The target is the LexA repressor from Betaproteobacteria.

Target sequence: MDKIIPIKPQAPADACSGAESFALMVLGDSMLPEFSEGEIIIIEPEGLATDGAYVLAFHHEEWIFRQLRRADDAWRLCPLNPAYPEIDIADLSAVRGVIIQKAKPGRRRALKTYVA

Starting nanobody, numbered sequentially along the chain: ELQLVESGGGLVQAGGSLTVSCAASGRTSSIFLMGWSRQAPGKERELVAGISKPGKTNYADTVKGRFTISRDNAKNTLYLQMNSLKPEDTAMYYCAAYTWDSSGYVILYWGQGTQVTVSG

The two are predicted to dock like this:
């Protein structure tokens, strides 16, 4: 397996069109304590999905937000809140973006960078 | 300044549907994210749904599969289509818009709210 695994699977470059970073709001508590509901996450669709990265994934027709972990020859989508289940994935095709920053509305100095 | 005005609230029976709208006016070009929140009597305001500038959406677990957020950029109008309504969806629904200021600080604007009441 390559040292760097692209977020997009081997599909043609059509997945890159319209691939500017975008924002979503954190909903729910699956990523506590690091990400609280109401915080704004910035997602880079072309970001490099590595072990420990926070990722946006499309899993069972739902968009979910998890920490990506390498597990032997496979991958795992891990919530930071242990009340939620870990999800085994065979490859990174479900990963659709990497969280590069977060911000808190109305708070100064709340911008935190995860990927430069 | 940015101004947000909700409309479309009302009384609806359980199992019914309703669309609420939010018209944005003023400095709308700086908006990078919009959303809906709600506040039921005696409860904290909770986030319901969000939509980013390129159209990516996400939803609270309590409304997934029943609510759809959408945006008409030409009209600067945000929508929330609510289907299969339950009495626990009764709340004041608030439109939110998120902007970046020149310093990278997030500024959040709210509308006045529109009441949705689900009976039965």
């Amino acid at each position: 397996m390559d040292k760097i695994i692209p977020i997009k699977p081997q599909a043609p470059a059509d997945a890159c069109s319209g691939a500017e970073s975008f924002a979503l709001m954190v909903l729910g508590d699956s990523m506590l304590p690091e990400f609280s509901e109401g915080e704004i996450i910035i997602i880079e669709p072309e970001g490099l999905a590595t072990d420990g990265a926070y990722v946006l994934a499309f899993h069972h027709e739902e968009w979910i937000f998890r920490q990506l972990r390498r597990a032997d020859d496979a991958w795992r989508l891990c919530p930071l809140n242990p009340a939620y289940p870990e999800i085994d994935i065979a490859d990174l095709s479900a990963v659709r973006g990497v969280i590069i920053q977060k911000a808190k509305p109305g708070r100064r100095r709340a911008l935190k960078t995860y990927v430069a | 300044e940015l101004q947000l005005v909700e409309s479309g609230g009302g009384l609806v029976q359980a199992g019914g549907s309703l669309t609420v709208s939010c018209a944005a006016s003023g400095r709308t070009s700086s908006i990078f994210l919009m959303g809906w929140s709600r506040q039921a009597p005696g409860k904290e305001r909770e986030l319901v749904a969000g939509i980013s500038k390129p159209g990516k959406t996400n939803y609270a677990d309590t409304v997934k599969g029943r609510f759809t957020i959408s945006r008409d950029n030409a009209k600067n109008t945000l929508y929330l289509q609510m289907n299969s309504l339950k009495p626990e969806d009764t709340a004041m629904y608030y439109c939110a818009a998120y902007t970046w200021d020149s310093s990278g600080y997030v500024i959040l604007y709210w509308g006045q709210g529109t009441q949705v009441t689900v009976s039965g």

All structures here are computed, and every statement about binding is inferred from them rather than measured.

The first variant carries M34→V in the binder's CDR1, where the methionine only grazes target M25. The replacement is predicted to be strongly deleterious. No reliable complex emerges, and so slight a contact hardly explains the loss. The methionine may instead support the loop from within the nanobody.

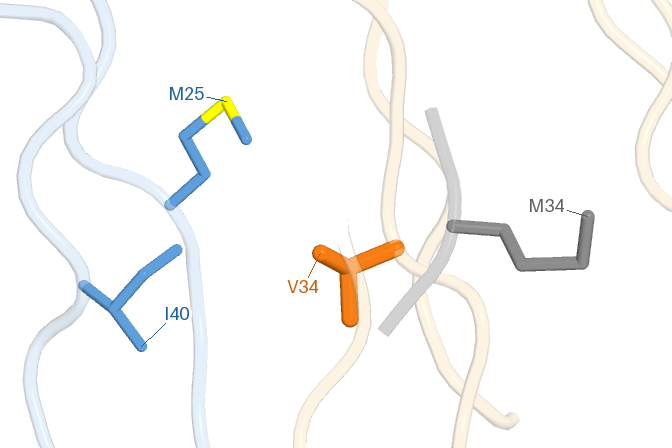
M34→V near target M25 and I40, with the old side chain in gray, the new one in orange and target residues in blue. Only one of the repeated predictions is pictured each time, with dashes for its possible hydrogen bonds; the description keeps to bonds found in a majority of the models.

S52→T + K56→T + Y105→W alters two loops. Binder S52 and K56 in CDR2 both rest against target F22, while Y105 in CDR3 lies against target R108. This variant ranks far worse than the parent sequence. It cannot be placed on the target with confidence, and the result does not single out any one replacement.

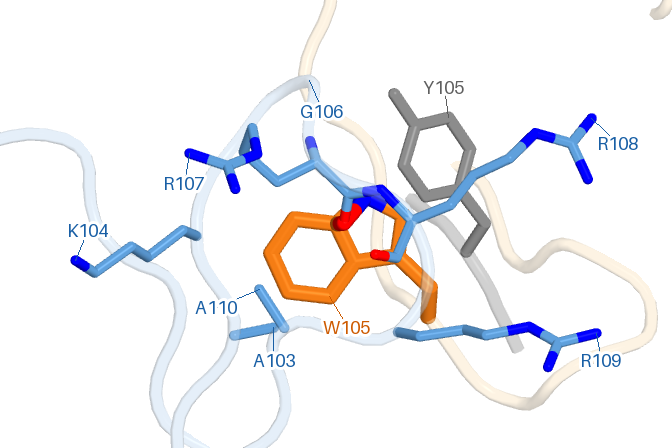
Y105→W beside the target loop that includes R107, R108 and R109.

S52→V changes only the CDR2 serine that meets target F22. The variant is predicted to bind much more weakly. Its position on the target is uncertain. Valine adds a branch and removes a hydroxyl, so tight space around the serine is one plausible cause.

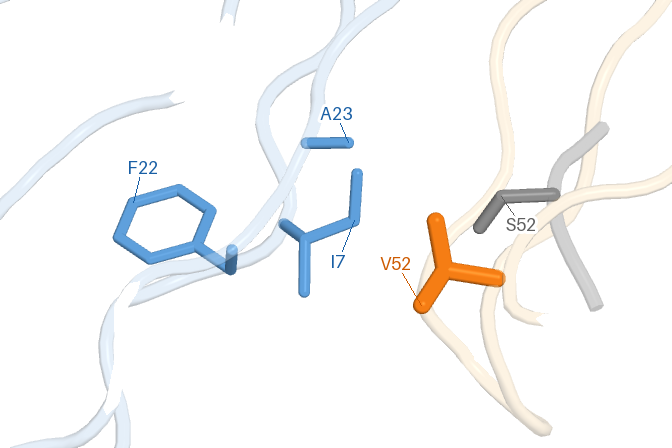
S52→V with target I7, F22 and A23.

In CDR3, L108→D puts an acid in place of a leucine that contacts target P105. This replacement is predicted to boost binding and enters the parent sequence. The aspartate keeps the proline contact. Because that target loop also holds K104, R107 and R108, a polar side chain probably suits the surroundings better than a hydrocarbon.

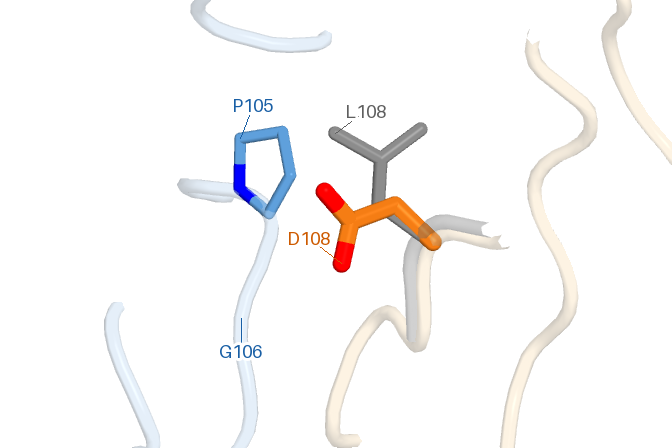
L108→D near target P105 and G106, with the old binder superposed on the new pose.

The next variant is N58→V + S103→Q + D108→Q. Binder N58 in CDR2 hydrogen-bonds to the backbone of target M25 and touches L27. In CDR3, S103 has no steady partner and D108 meets target P105. The combination ranks far worse. No dependable binding mode is found. Valine's side chain cannot form the hydrogen bond, which makes it a suspect, though its effect is not isolated.

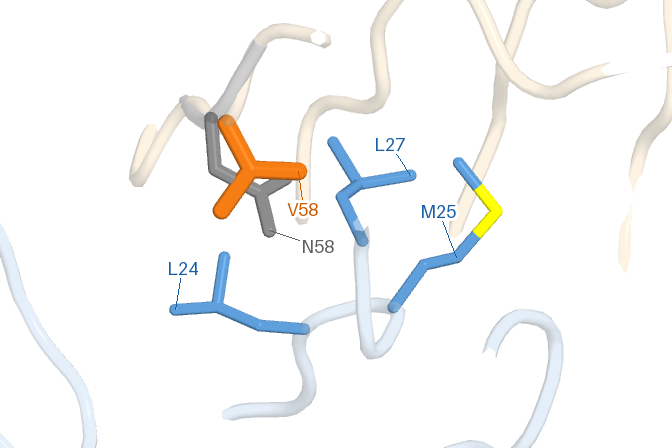
N58→V with target L24, M25 and L27, the variant overlaid on the earlier pose.

S52→T, now alone, adds a methyl group to a serine that lightly brushes target F22 and A23 in the current parent sequence. It is predicted to diminish binding sharply, and the complex is poorly defined. Threonine keeps the hydroxyl yet fares like valine, suggesting that branching close to the backbone is the difficulty. This replacement could by itself account for the earlier triple variant that contains it.

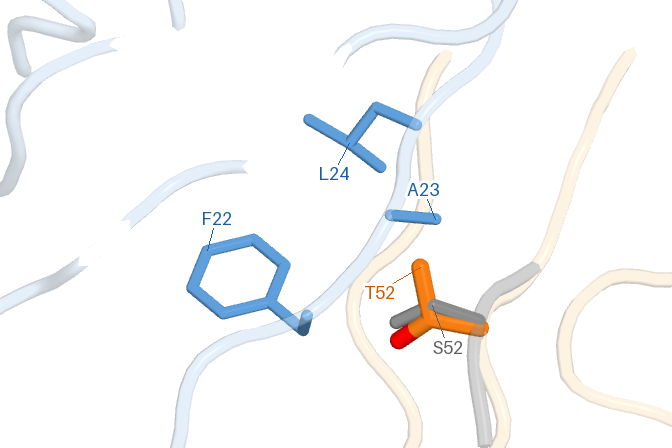
S52→T with target F22, A23 and L24, the variant overlaid on the earlier pose.

S103→G removes a CDR3 side chain that has no lasting contact with the target. The change is predicted to be neutral and is not retained. Glycine finds no partner either, so the serine appears to contribute little.

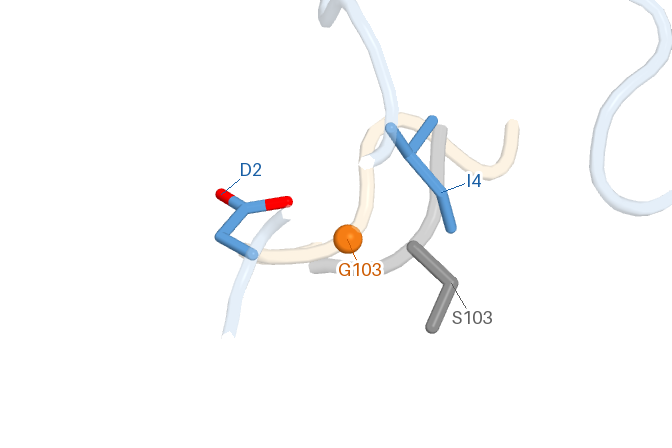
S103→G with target D2 and I4.

At the end of CDR2, Y59→I replaces a tyrosine that just reaches target L27. The variant ranks level with the parent sequence, which stays as it is. Isoleucine makes the same glancing contact, implying that the aromatic ring is dispensable.

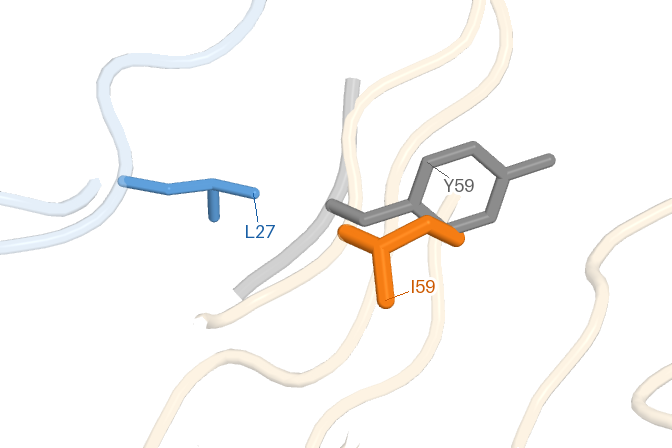
Y59→I beside target L27.

N58→D converts the binder amide that bonds to the backbone of target M25, and leans on L27, into a carboxylate. Much weaker binding is predicted, with no convincing arrangement of the two proteins. Aspartate is nearly the same shape as asparagine but lacks its hydrogen-bond donor. That loss, or the cost of placing a charge beside nonpolar residues, may explain the result.

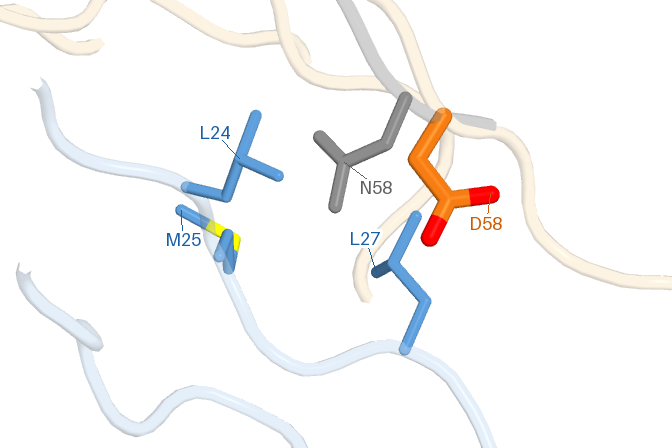
N58→D against target L24, M25 and L27.

Y59→V puts a small branched residue where the binder's tyrosine skims target L27. Predicted binding is essentially unchanged, and the tyrosine stays. Valine also touches L27 only lightly, consistent with a peripheral position where size matters little.

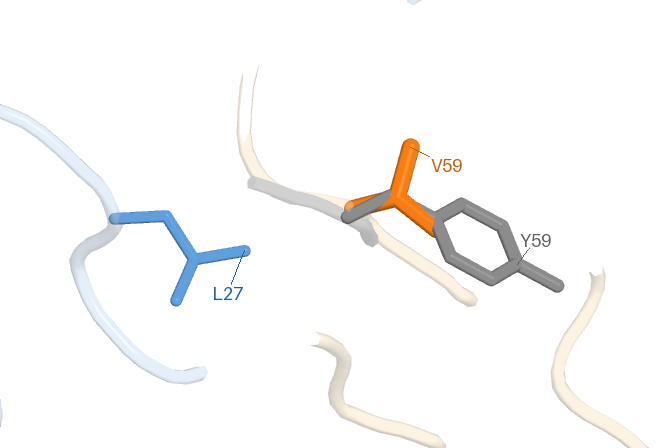
Y59→V beside target L27.

With N58→L, a nonpolar residue of similar size replaces the asparagine that engages the target's M25 backbone and L27. The replacement is predicted to be highly deleterious. No trustworthy complex results. Leucine might seem a natural partner for L27, but its side chain cannot hydrogen-bond, and hydrophobic contact is apparently no substitute.

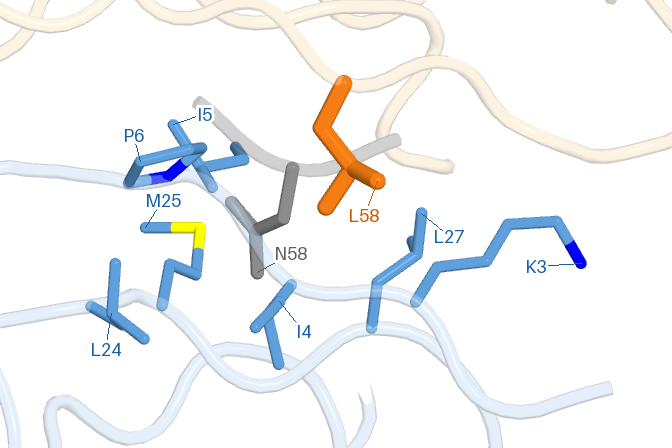
N58→L with target L24, M25 and L27 and the target segment from K3 to P6.

S103→D introduces a charge at the CDR3 serine that lacks a steady target contact. This variant ranks about the same as the parent sequence and is not carried forward. The aspartate brushes target K3 and I5, probably too lightly to matter.

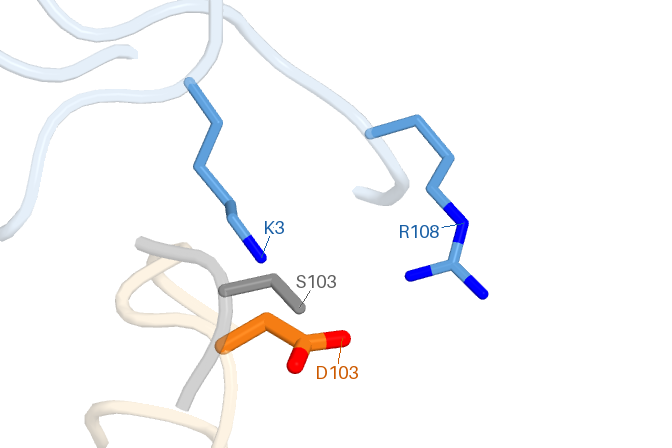
S103→D with target K3 and R108.

D108→K reverses the charge of the binder residue lying against target P105. The variant is predicted to bind far more weakly. It has no well-defined placement from which to read contacts, but repulsion from target K104, R107 and R108 is a reasonable inference.

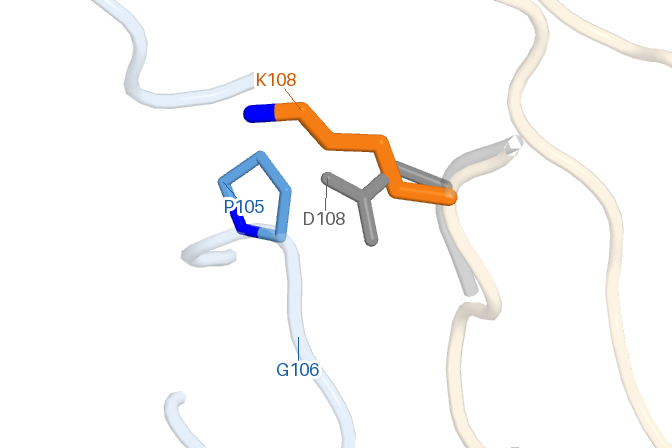
D108→K near target P105 and G106, the variant overlaid on the earlier pose.

D108→Q gives the same position, beside target P105, an uncharged amide. The predicted effect is neutral, and aspartate remains in the parent sequence. Glutamine preserves the proline contact, so the preference seems to be for polarity without positive charge, with no strict need for an acid. The result also strengthens the suspicion that N58→V drives the loss in N58→V + S103→Q + D108→Q.

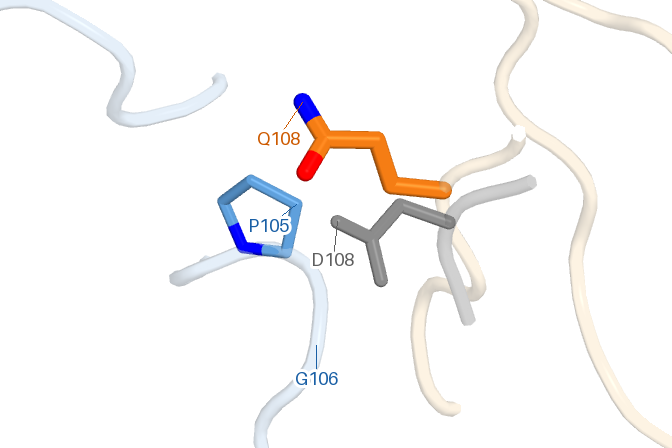
D108→Q near target P105 and G106.

Y98→L replaces a CDR3 tyrosine that spans target M25, I40 and P105, linking two strands and a loop. It ranks far worse, and no credible complex is obtained. The shorter leucine probably cannot cover the surface that the flat ring reaches.

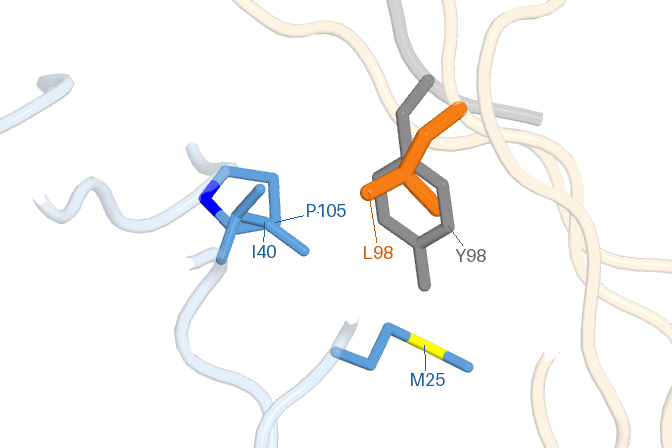
Y98→L among target M25, I40 and P105.

Farther along CDR3, Y105→D exchanges a ring lying against target R108 and R109 for a small acid. The replacement is predicted to be beneficial and joins the parent sequence. Aspartate still contacts R108 and gains a hydrogen bond to the backbone of R109. Its charge may also complement this arginine-rich loop, although no salt bridge is seen.

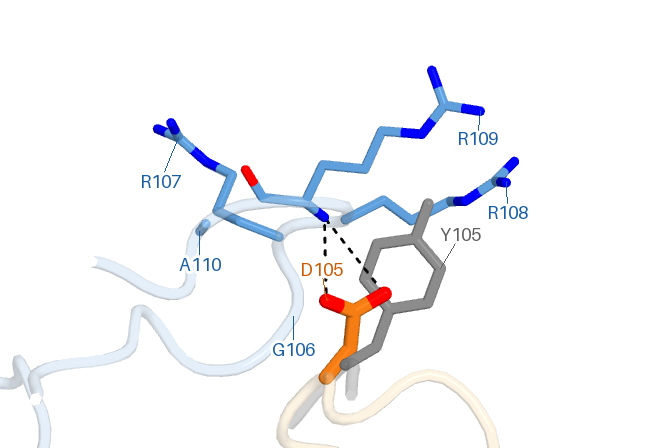
Y105→D beside the target segment from G106 to A110.

K56→V + S103→W + D105→Y changes CDR2 and CDR3 together. Binder K56 touches target F22, S103 has no regular partner, and D105 contacts target R108 and the backbone of R109. The variant is predicted to bind more tightly and becomes the parent sequence, with all three replacements.

Binder V56 now meets target L24 and W63 as well as F22. W103 makes no steady contact, the restored Y105 lies against target R107 and R108, and binder V106 gains a contact with target K104. A better hydrophobic fit at position 56 is the likeliest explanation, especially as aspartate outranks tyrosine at 105 in the single comparison, but no variant isolates it.

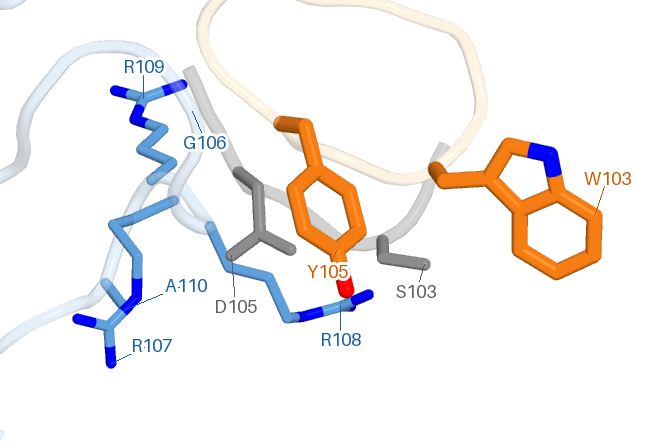
D105→Y and S103→W with the target segment from G106 to A110.

In L33→T + N58→Y + Y98→W, each CDR receives a replacement. Binder L33 contacts target L24, M25 and I40; N58 contacts target L24 and L27 and bonds to the M25 backbone; Y98 covers target M25, I40 and P105. Together the changes are predicted to diminish binding greatly.

T33 only grazes target A23, W98 keeps M25 alone, and binder S52 loses its contact with target F22. Y58 retains the backbone hydrogen bond and touches target L24, M25 and L27. The lost packing points toward positions 33 and 98, though the three effects cannot be separated.

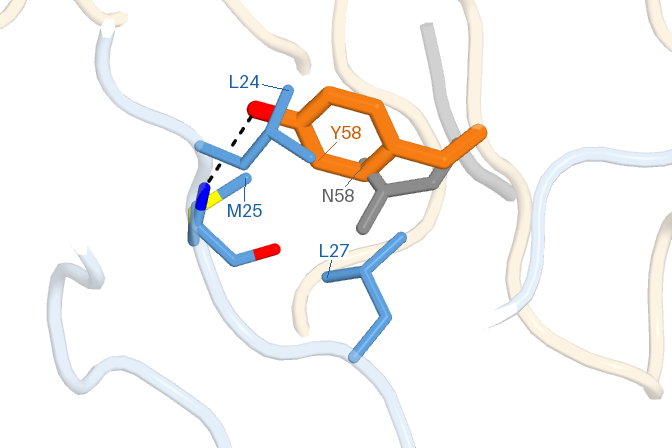
N58→Y against target L24, M25 and L27.

L33→F enlarges the CDR1 leucine seated on target L24, M25 and I40. The variant ranks worse, and leucine is kept. Phenylalanine holds on to L24 and M25 but loses I40, which suggests that this site selects for shape as well as hydrophobicity.

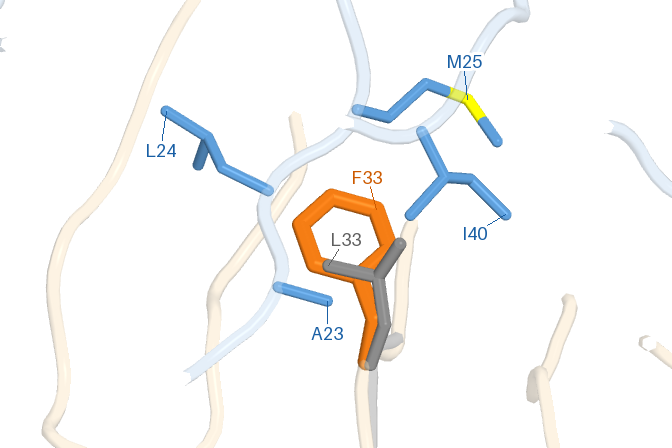
L33→F with target A23, L24, M25 and I40.

The best design overall carries K56→V + S103→W + L108→D relative to the starting nanobody, with position 105 back at tyrosine. It ranks far better than the start, and its interface is predicted with confidence.

Final sequence: ELQLVESGGGLVQAGGSLTVSCAASGRTSSIFLMGWSRQAPGKERELVAGISKPGVTNYADTVKGRFTISRDNAKNTLYLQMNSLKPEDTAMYYCAAYTWDSWGYVIDYWGQGTQVTVSG

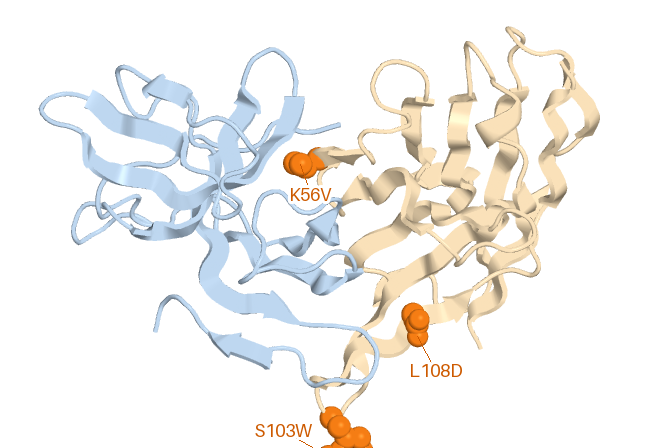
The whole final complex, with the target in pale blue, the binder in pale orange and side chains that differ from the start as orange spheres.

The predictions favor a binder that covers the target's hydrophobic strands with closely fitting side chains. Leucine at binder position 33 and tyrosine at 98 share target M25 and I40. A small serine at 52 sits beside target F22, and a compact nonpolar residue at 56 appears to suit target F22, L24 and W63. Asparagine at 58 supplies an uncharged hydrogen bond to the target's M25 backbone. Binder F32, L47, P54, W100 and V106 add packing, V106 bonds to the backbone of target G106, and K64 forms a salt bridge with target E62, but none of these is varied.

Beside the target's basic loop, the predictions favor aspartate or glutamine at binder position 108. At 105, aspartate is preferred as a single replacement, although the best design has tyrosine. Positions 59 and 103 appear tolerant. The changes to avoid are a branched residue at 52, an acid or aliphatic residue at 58, lysine at 108, leucine at 98, phenylalanine at 33, and valine at 34, even though M34 scarcely reaches the target.